Designing a nanobody against a Methylobacterium HMA domain

The target, from a Methylobacterium HMA domain-containing protein: MRSSGLRVATIPVEGMACLSCAASIKRAVKTIEGVSDAEVDLVRRSLRVSYPPGRTLLLDRVTTAIDGLGYKAGTPVIAP

The starting nanobody (VHH): EVQLVESGGGLVQAGGSLRLSCVASGIILSDGFQAWYRQPPGNERDWVATILGDLIFYADSVKGRFTVSRDNAKNTLYLQMNSLEPEDTATYYCWDLRYVIWGQGTLVTVSS

Folding the sequences together gives this model.
């Protein structure tokens, strides 16, 4: 039931080293339609995003938002 | 229909100033995420500055020279460019994250 409803992707983020950086990334990503959850891992320097399947280009929008804050988004890794 | 229209570009001497405008229609800019990008001739599009609510971020190459602002009543994003250098020559674009749209761009040419 819930296991079929959402996709999870992890995106590496270079340049993210502080809590204010994490808050800005979460705020920016949450403006994207279709994002159900966004959590930042400062230790691993990554962003985890939950979203419904069928959202065309959502991950491209996420990586563009990260880049637009002056950080560098890596290639998203989609969980099975 | 959602549209962003850049204007204010032109030819300016090094050391000069220009103010670019980006007028939005069909969307409300306030409390959103907008950015300025630029594409120098023959080069890739580079990030210039971002406004996210009250927060403003600048590329190192423009810090102290460029200022971003937003007039919510006019639904308009601005880029004030001071102390322009020839390397600032580019087509400047505004961009909105929510709708993933770009304007048509406005050309800025800085002569030495």
């Amino acid at each position: 039931m819930r296991s079929s409803g959402l996709r999870v992707a992890t995106i590496p983020v270079e340049g993210m080293a502080c809590l204010s950086c994490a808050a800005s990334i979460k705020r920016a990503v949450k403006t994207i339609e279709g994002v159900s959850d966004a959590e930042v891992d400062l230790v691993r320097r990554s962003l985890r995003v939950s979203y419904p399947p069928g959202r065309t280009l959502l991950l491209d929008r996420v990586t563009t938002a990260i880049d637009g804050l002056g950080y560098k988004a890596g290639t998203p890794v989609i969980a099975p | 229909e959602v549209q962003l229209v850049e204007s204010g570009g032109g030819l300016v001497q090094a050391g000069g100033s220009l103010r670019l405008s980006c007028v939005a229609s069909g969307i409300i800019l306030s409390d959103g995420f907008q950015a300025w990008y630029r594409q120098p001739p023959g080069n890739e599009r580079d990030w210039v500055a971002t406004i996210l609510g009250d927060l403003i971020f600048y590329a190192d190459s423009v810090k102290g020279r460029f200022t971003v602002s937003r007039d919510n009543a006019k639904n308009t994003l601005y880029l004030q460019m001071n102390s322009l250098e020839p390397e600032d020559t580019a087509t400047y674009y505004c961009w909105d994250l929510r709708y993933v749209i770009w304007g048509q761009g406005t050309l800025v040419t800085v002569s030495s």

The site is mostly helical, spanning target Ser24, Arg27, Ala28, Thr31, Arg61, Thr64, Ala65, Gly68 and Leu69, with Ile32, Glu33 and Gly70 in adjoining loops. All structures and binding outcomes here are computed predictions, not measurements.

Each candidate is made from the template, meaning the best design so far. Residues belong to the binder unless marked as the target's, and numbering runs sequentially along each chain, without an antibody scheme.

1. Valine in place of Phe57 in CDR2, with tyrosine in place of Leu97 in CDR3, presumably makes a binder far superior to the start, which has no reliable placement on the target. Val57 now rests against target Leu69, and Tyr97 covers target Thr64 and Ala65. A compact aliphatic group plausibly suits the leucine, and a ring can lie over small helix residues, but either mutation could be responsible. Both enter the template.

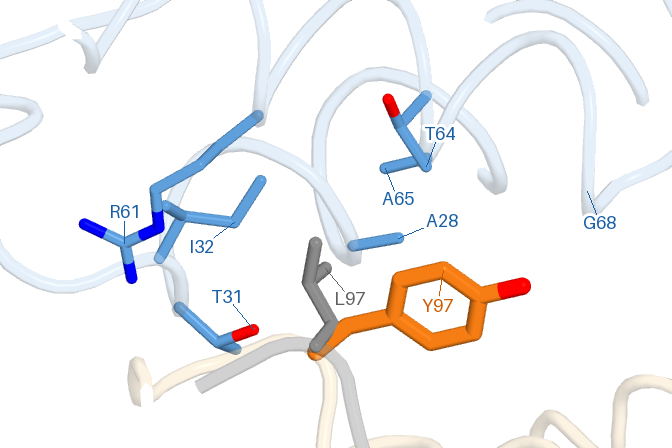
Tyrosine (orange) in place of Leu97 (gray), with target residues including Thr64 and Ala65 in blue. Dashes in these pictures mark polar contacts in a single prediction; the text goes by what most predictions agree on, which may be fewer bonds.

2. The predicted effect of tryptophan in place of Phe33, lysine in place of Arg98 and isoleucine in place of both Tyr99 and Val100 is a large reduction in binding. In the template, Phe33 of CDR1 sits on target Ala28, Ile32, Ala65 and Leu69, while the CDR3 residues meet target Thr31, Glu33 and Arg61. The candidate has no dependable pose, perhaps because tryptophan is too large for that hydrophobic patch.

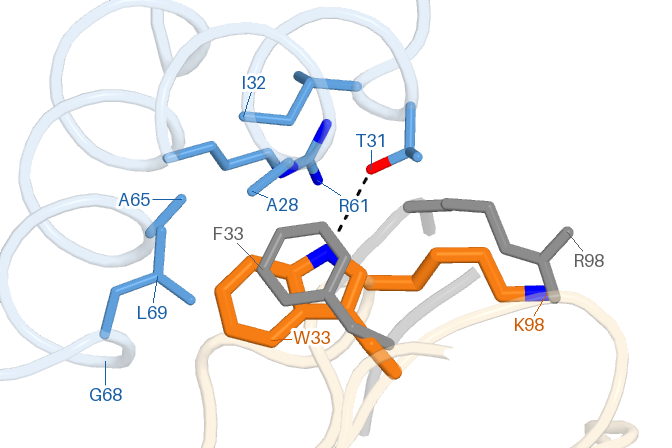
Tryptophan in place of Phe33 and lysine in place of Arg98, near target Ala28, Thr31 and Leu69.

3. Valine in place of Leu52, methionine in place of Leu55, leucine in place of Tyr97 and glutamine in place of Val100 are together predicted to be unfavorable. The pose shifts. In CDR2, Val52 keeps target Ala28 but loses target Ser24 and Leu69, while Gln100 only grazes target Arg61. Met55 reaches target Ser24 and Arg27, and Leu97 adds target Ile32, but these gains apparently do not compensate.

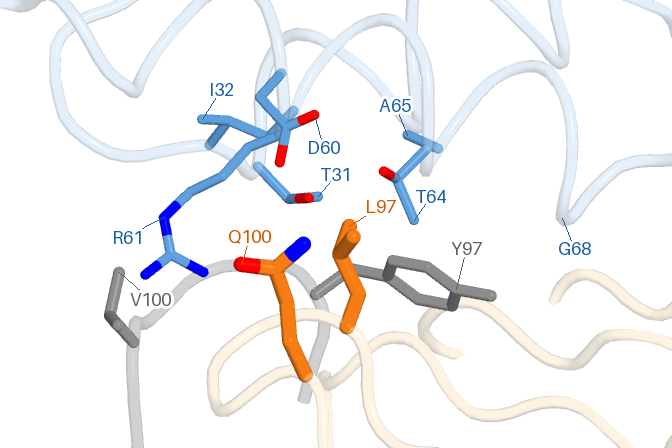
Leucine in place of Tyr97 and glutamine in place of Val100, near target Arg61, Thr64 and Ala65.

4. Phenylalanine in place of Tyr97 with arginine in place of Tyr99 is probably a much worse binder, by prediction. Tyr97 loses only its hydroxyl, and arginine might seem a good partner for target Glu33, where Tyr99 packs. Yet no convincing complex forms, so an apparent charge match is not enough here.

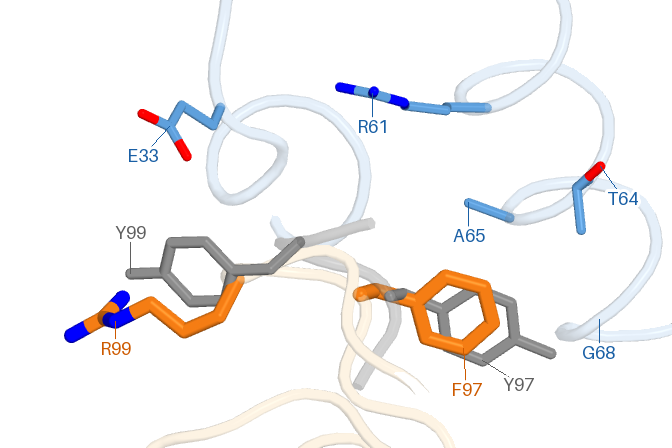
Phenylalanine in place of Tyr97 and arginine in place of Tyr99, near target Glu33, Thr64 and Ala65.

5. With leucine in place of Tyr97 and valine in place of Tyr99, the interface is expected to become far weaker. The rings against target Thr64, Ala65 and Glu33 are gone, and the placement becomes uncertain. Leu97 still allows a pose in candidate 3, which casts some suspicion on Val99.

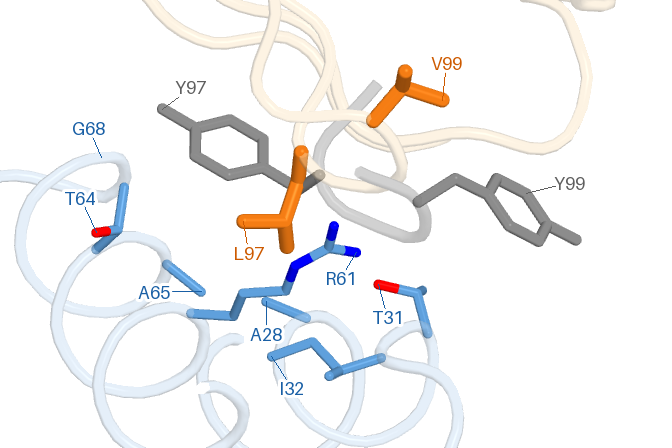
Leucine in place of Tyr97 and valine in place of Tyr99, near target Arg61, Thr64 and Ala65.

6. Glycine in place of Ser30, asparagine in place of both Asp31 and Val100, and leucine in place of Ile56 make a binder predicted to be superior to the template. Gly30, Asn31 and Leu56 have no consistent target contact, and Asn100 only brushes target Arg61, where valine packed. The binder shifts: Phe33 trades target Ile32 for target Gly68, and framework Trp47 moves onto target Leu69 and Gly70. The mutated residues' own contacts do not explain the gain. All four mutations carry forward.

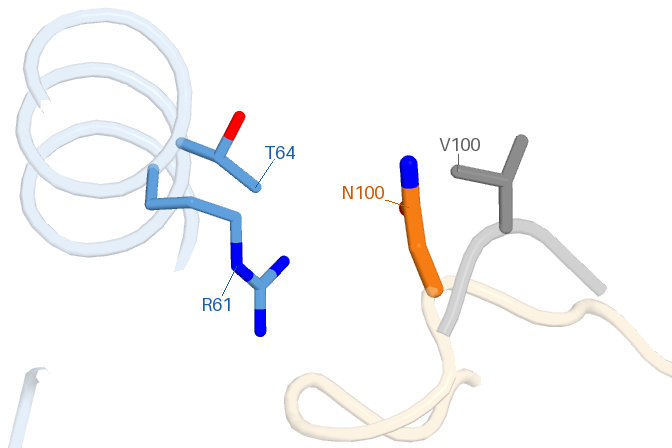
Asparagine in place of Val100 near target Arg61 and Thr64, with the old binder laid onto the new pose.

7. The computed effect of methionine in place of both Phe33 and Thr50, asparagine in place of Leu52 and glutamine in place of Tyr97 is a steep drop in binding. In the template, Thr50 hydrogen-bonds to the backbone of target Gly68, Leu52 touches target Ala28, and Tyr97 now also hydrogen-bonds with target Arg61. Removing both rings and the threonine hydroxyl may be why no clear pose remains.

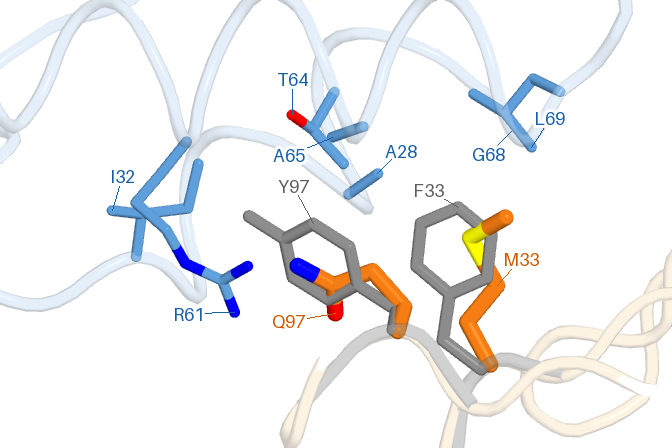
Glutamine in place of Tyr97 and methionine in place of Phe33, overlaid on the earlier pose near target Ala28, Arg61 and Ala65.

8. Phenylalanine in place of both Leu52 and Trp95 is predicted to be favorable. Phe52 lies against target Arg27 and Ala28, replacing a backbone hydrogen bond to that arginine with packing. In CDR3, Phe95 gives up tryptophan's contacts with target Thr64 and Gly68. As the pose shifts, Trp47 and Thr50 settle on target Gly68, and Val57 on target Leu69. A ring beside arginine may help, as may less bulk at position 95. Both join the template.

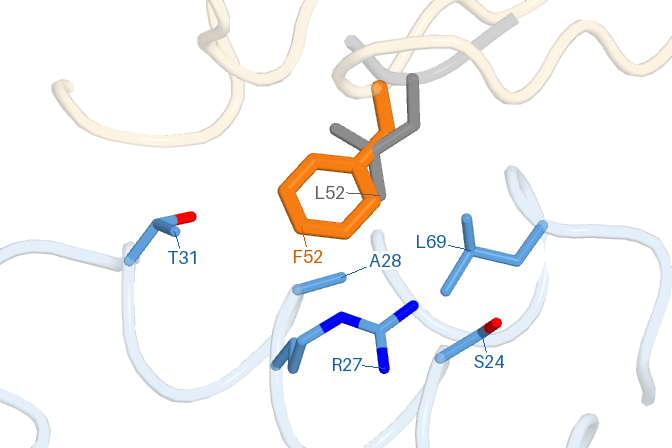
Phenylalanine in place of Leu52, near target Arg27 and Ala28.

9. Leucine in place of Phe52 with serine in place of Tyr97 is modelled as a much worse binder. It finds no settled position. Earlier templates dock with Leu52, so the likelier culprit is serine, too short to cover target Thr64 and Ala65 as tyrosine does.

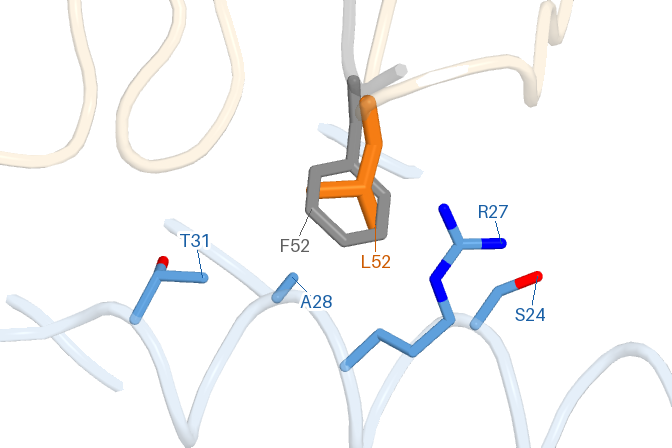
Leucine in place of Phe52, near target Ser24, Arg27 and Ala28.

10. With asparagine in place of Tyr97 and histidine in place of Tyr99, the predicted interface becomes far weaker. Asn97 makes a backbone hydrogen bond to target Arg61 but leaves target Thr64 and Ala65, and His99 leaves target Glu33. The unchanged Arg98 also loses its hold on target Thr31 and Glu33, suggesting that the flanking tyrosines help position it.

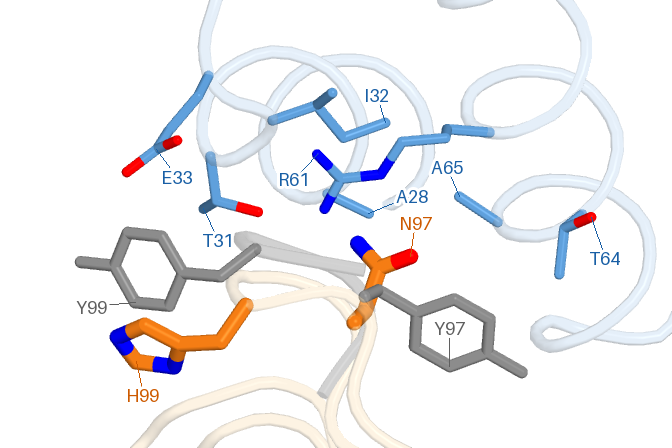
Asparagine in place of Tyr97 and histidine in place of Tyr99, near target Glu33, Arg61 and Thr64.

11. Leucine in place of each of Phe33, Phe52 and Tyr99, with phenylalanine in place of Leu55, yields a binder predicted to be far inferior. It cannot be placed with confidence. The rings on target Arg27, Ala28 and Glu33 disappear, and a new one at position 55, which only skims target Ser24 and Leu69 in the template, seems no substitute.

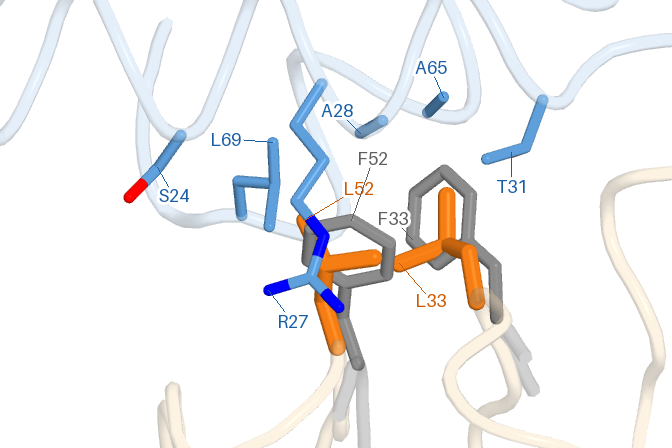
Leucine in place of both Phe52 and Phe33, near target Arg27, Ala28 and Leu69.

12. The expected effect of tryptophan in place of Phe52 and lysine in place of Asn100 is a large loss of binding. No trustworthy pose emerges. Tryptophan may crowd target Arg27 and Ala28, while lysine brings positive charge to a position that packs against target Arg61.

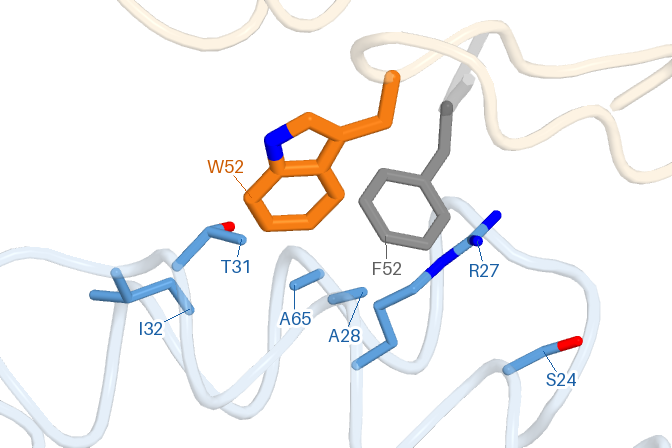
Tryptophan in place of Phe52, near target Arg27, Ala28 and Thr31.

13. Arginine in place of Thr50 with glutamate in place of Arg98 is computed to be strongly unfavorable. The docking is left unresolved. Thr50 fits closely against target Gly68, probably leaving little room for arginine. Arg98 hydrogen-bonds through its backbone, which glutamate could also do, but its packing against target Thr31 may suffer.

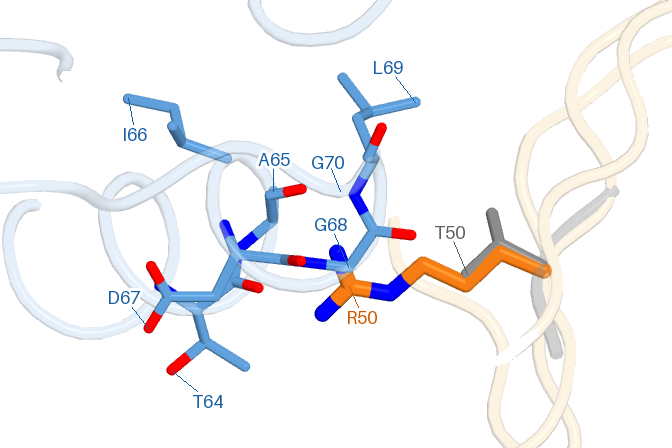
Arginine in place of Thr50, overlaid on the earlier pose near target Asp67, Gly68 and Leu69.

14. Histidine in place of Phe33 with methionine in place of Phe52 gives a much poorer predicted binder. His33 keeps target Ala28 but loses target Ala65 and Leu69, whereas Met52 retains the old partners and adds target Ser24. That hints that a polar ring suits the hydrophobic patch poorly. Arg98 and Tyr99 also let go of target Glu33.

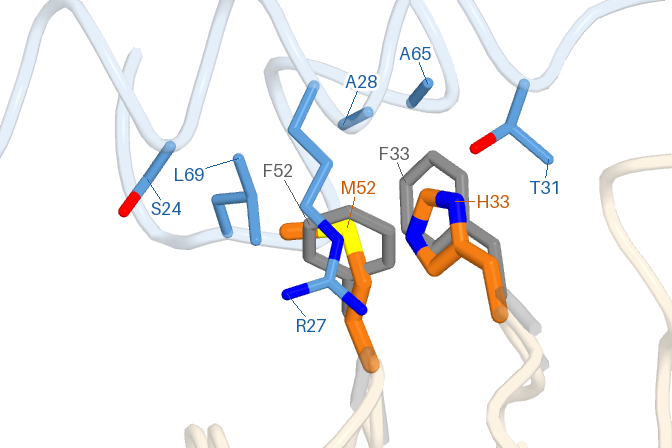
Methionine in place of Phe52 and histidine in place of Phe33, near target Arg27, Ala28 and Leu69.

15. With tryptophan in place of Phe52 and aspartate in place of Tyr97, the interface is expected to weaken sharply. As in candidate 12, a design carrying Trp52 lacks a credible pose. Aspartate could also hurt by burying a charge against target Thr64 and Ala65.

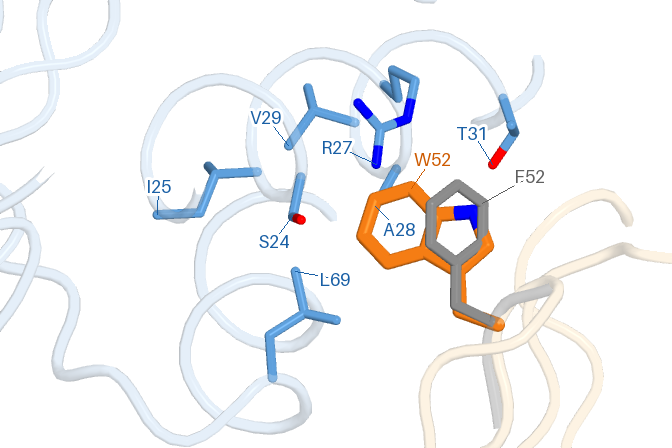
Tryptophan in place of Phe52, overlaid on the earlier pose near target Arg27 and Ala28.

16. Tryptophan in place of Phe33 and arginine in place of Thr50 leave predicted binding far inferior to the template's. No definite arrangement appears. Both enlarge side chains that meet the target around its Gly68 and Leu69, so crowding is a reasonable guess.

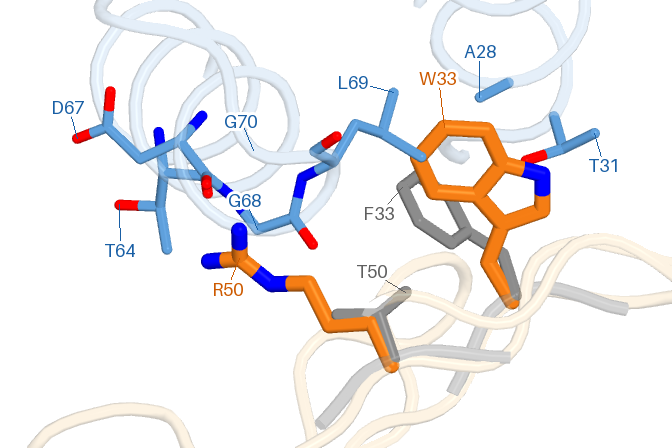
Tryptophan in place of Phe33 and arginine in place of Thr50, overlaid on the earlier pose near target Ala28, Gly68 and Leu69.

17. The modelled effect of glutamine in place of Thr50 and tryptophan in place of Arg98 is a large reduction in binding. The candidate has no assured fit. Glutamine can hydrogen-bond but may be too long beside target Gly68, and a rigid indole may not follow arginine's path over target Thr31.

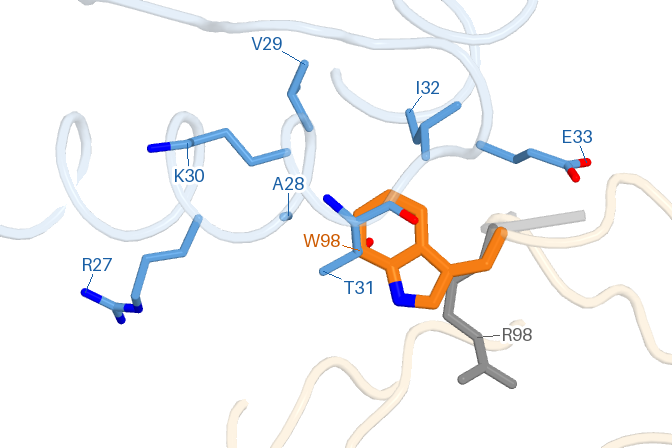
Tryptophan in place of Arg98, overlaid on the earlier pose near target Thr31 and Glu33.

18. Isoleucine in place of Phe33 with threonine in place of Tyr97 is predicted to be highly unfavorable. The pose becomes unreliable, possibly because short, branched side chains cannot span target Ala28, Thr64, Ala65 and Leu69 as the rings do.

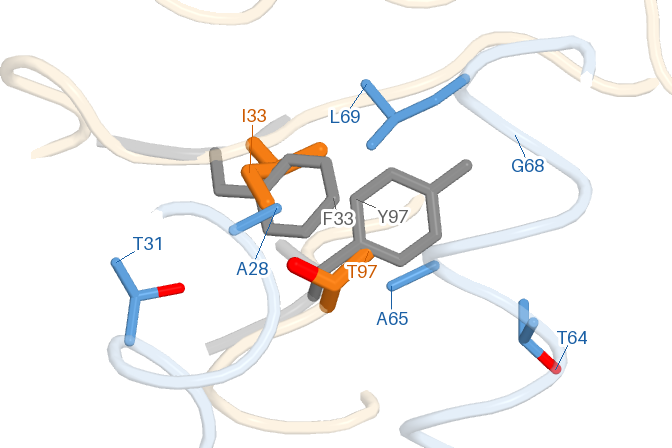
Threonine in place of Tyr97 and isoleucine in place of Phe33, near target Ala28, Thr64 and Ala65.

19. Tyrosine in place of Phe33 with arginine in place of Thr50 is expected to be a much worse binder. No firm placement results. The added hydroxyl may sit badly among target Ala28, Ala65 and Leu69, but every candidate with Arg50 fares poorly, so tyrosine cannot be judged separately.

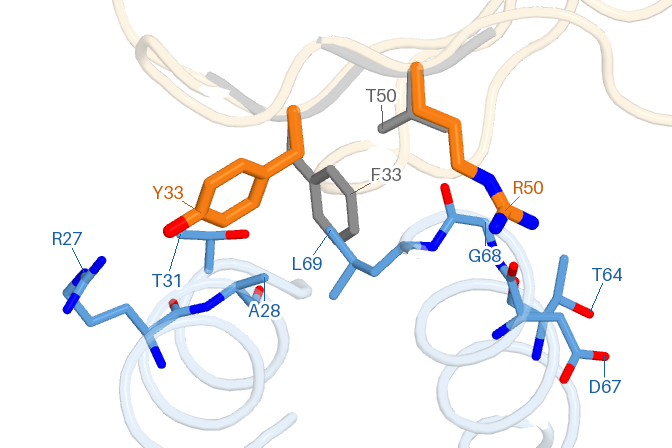
Tyrosine in place of Phe33 and arginine in place of Thr50, overlaid on the earlier pose near target Ala28, Gly68 and Leu69.

The best design is candidate 8, with a confidently modelled interface and far better predicted binding than the start: EVQLVESGGGLVQAGGSLRLSCVASGIILGNGFQAWYRQPPGNERDWVATIFGDLLVYADSVKGRFTVSRDNAKNTLYLQMNSLEPEDTATYYCFDYRYNIWGQGTLVTVSS

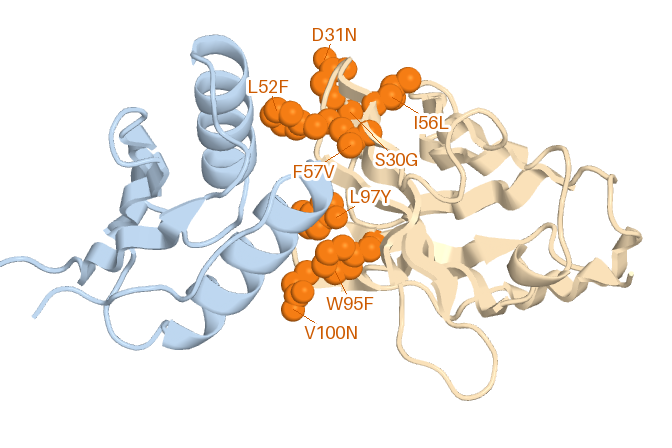
The final complex, with the target pale blue, the binder pale orange and side chains that differ from the start as orange spheres.

The predictions favor aromatic rings laid across this target's helices: Phe33 on target Ala28, Ala65 and Leu69, Phe52 on target Arg27 and Ala28, and Tyr97 on target Thr64 and Ala65. Nearby they favor compact side chains, with Val57 against target Leu69 and Thr50 hydrogen-bonded to the backbone of target Gly68, which Trp47 also touches. In CDR3, they favor keeping Arg98 over target Thr31, its backbone bonded to target Glu33 and Arg61, along with Tyr99 on target Glu33 and a neutral Asn100 beside target Arg61.

They disfavor designs with smaller or charged replacements for the CDR3 tyrosines, longer side chains at position 50, tryptophan at 52, or substitutes for Phe33 or Arg98. Since every candidate combines mutations, these preferences for individual positions remain inferences.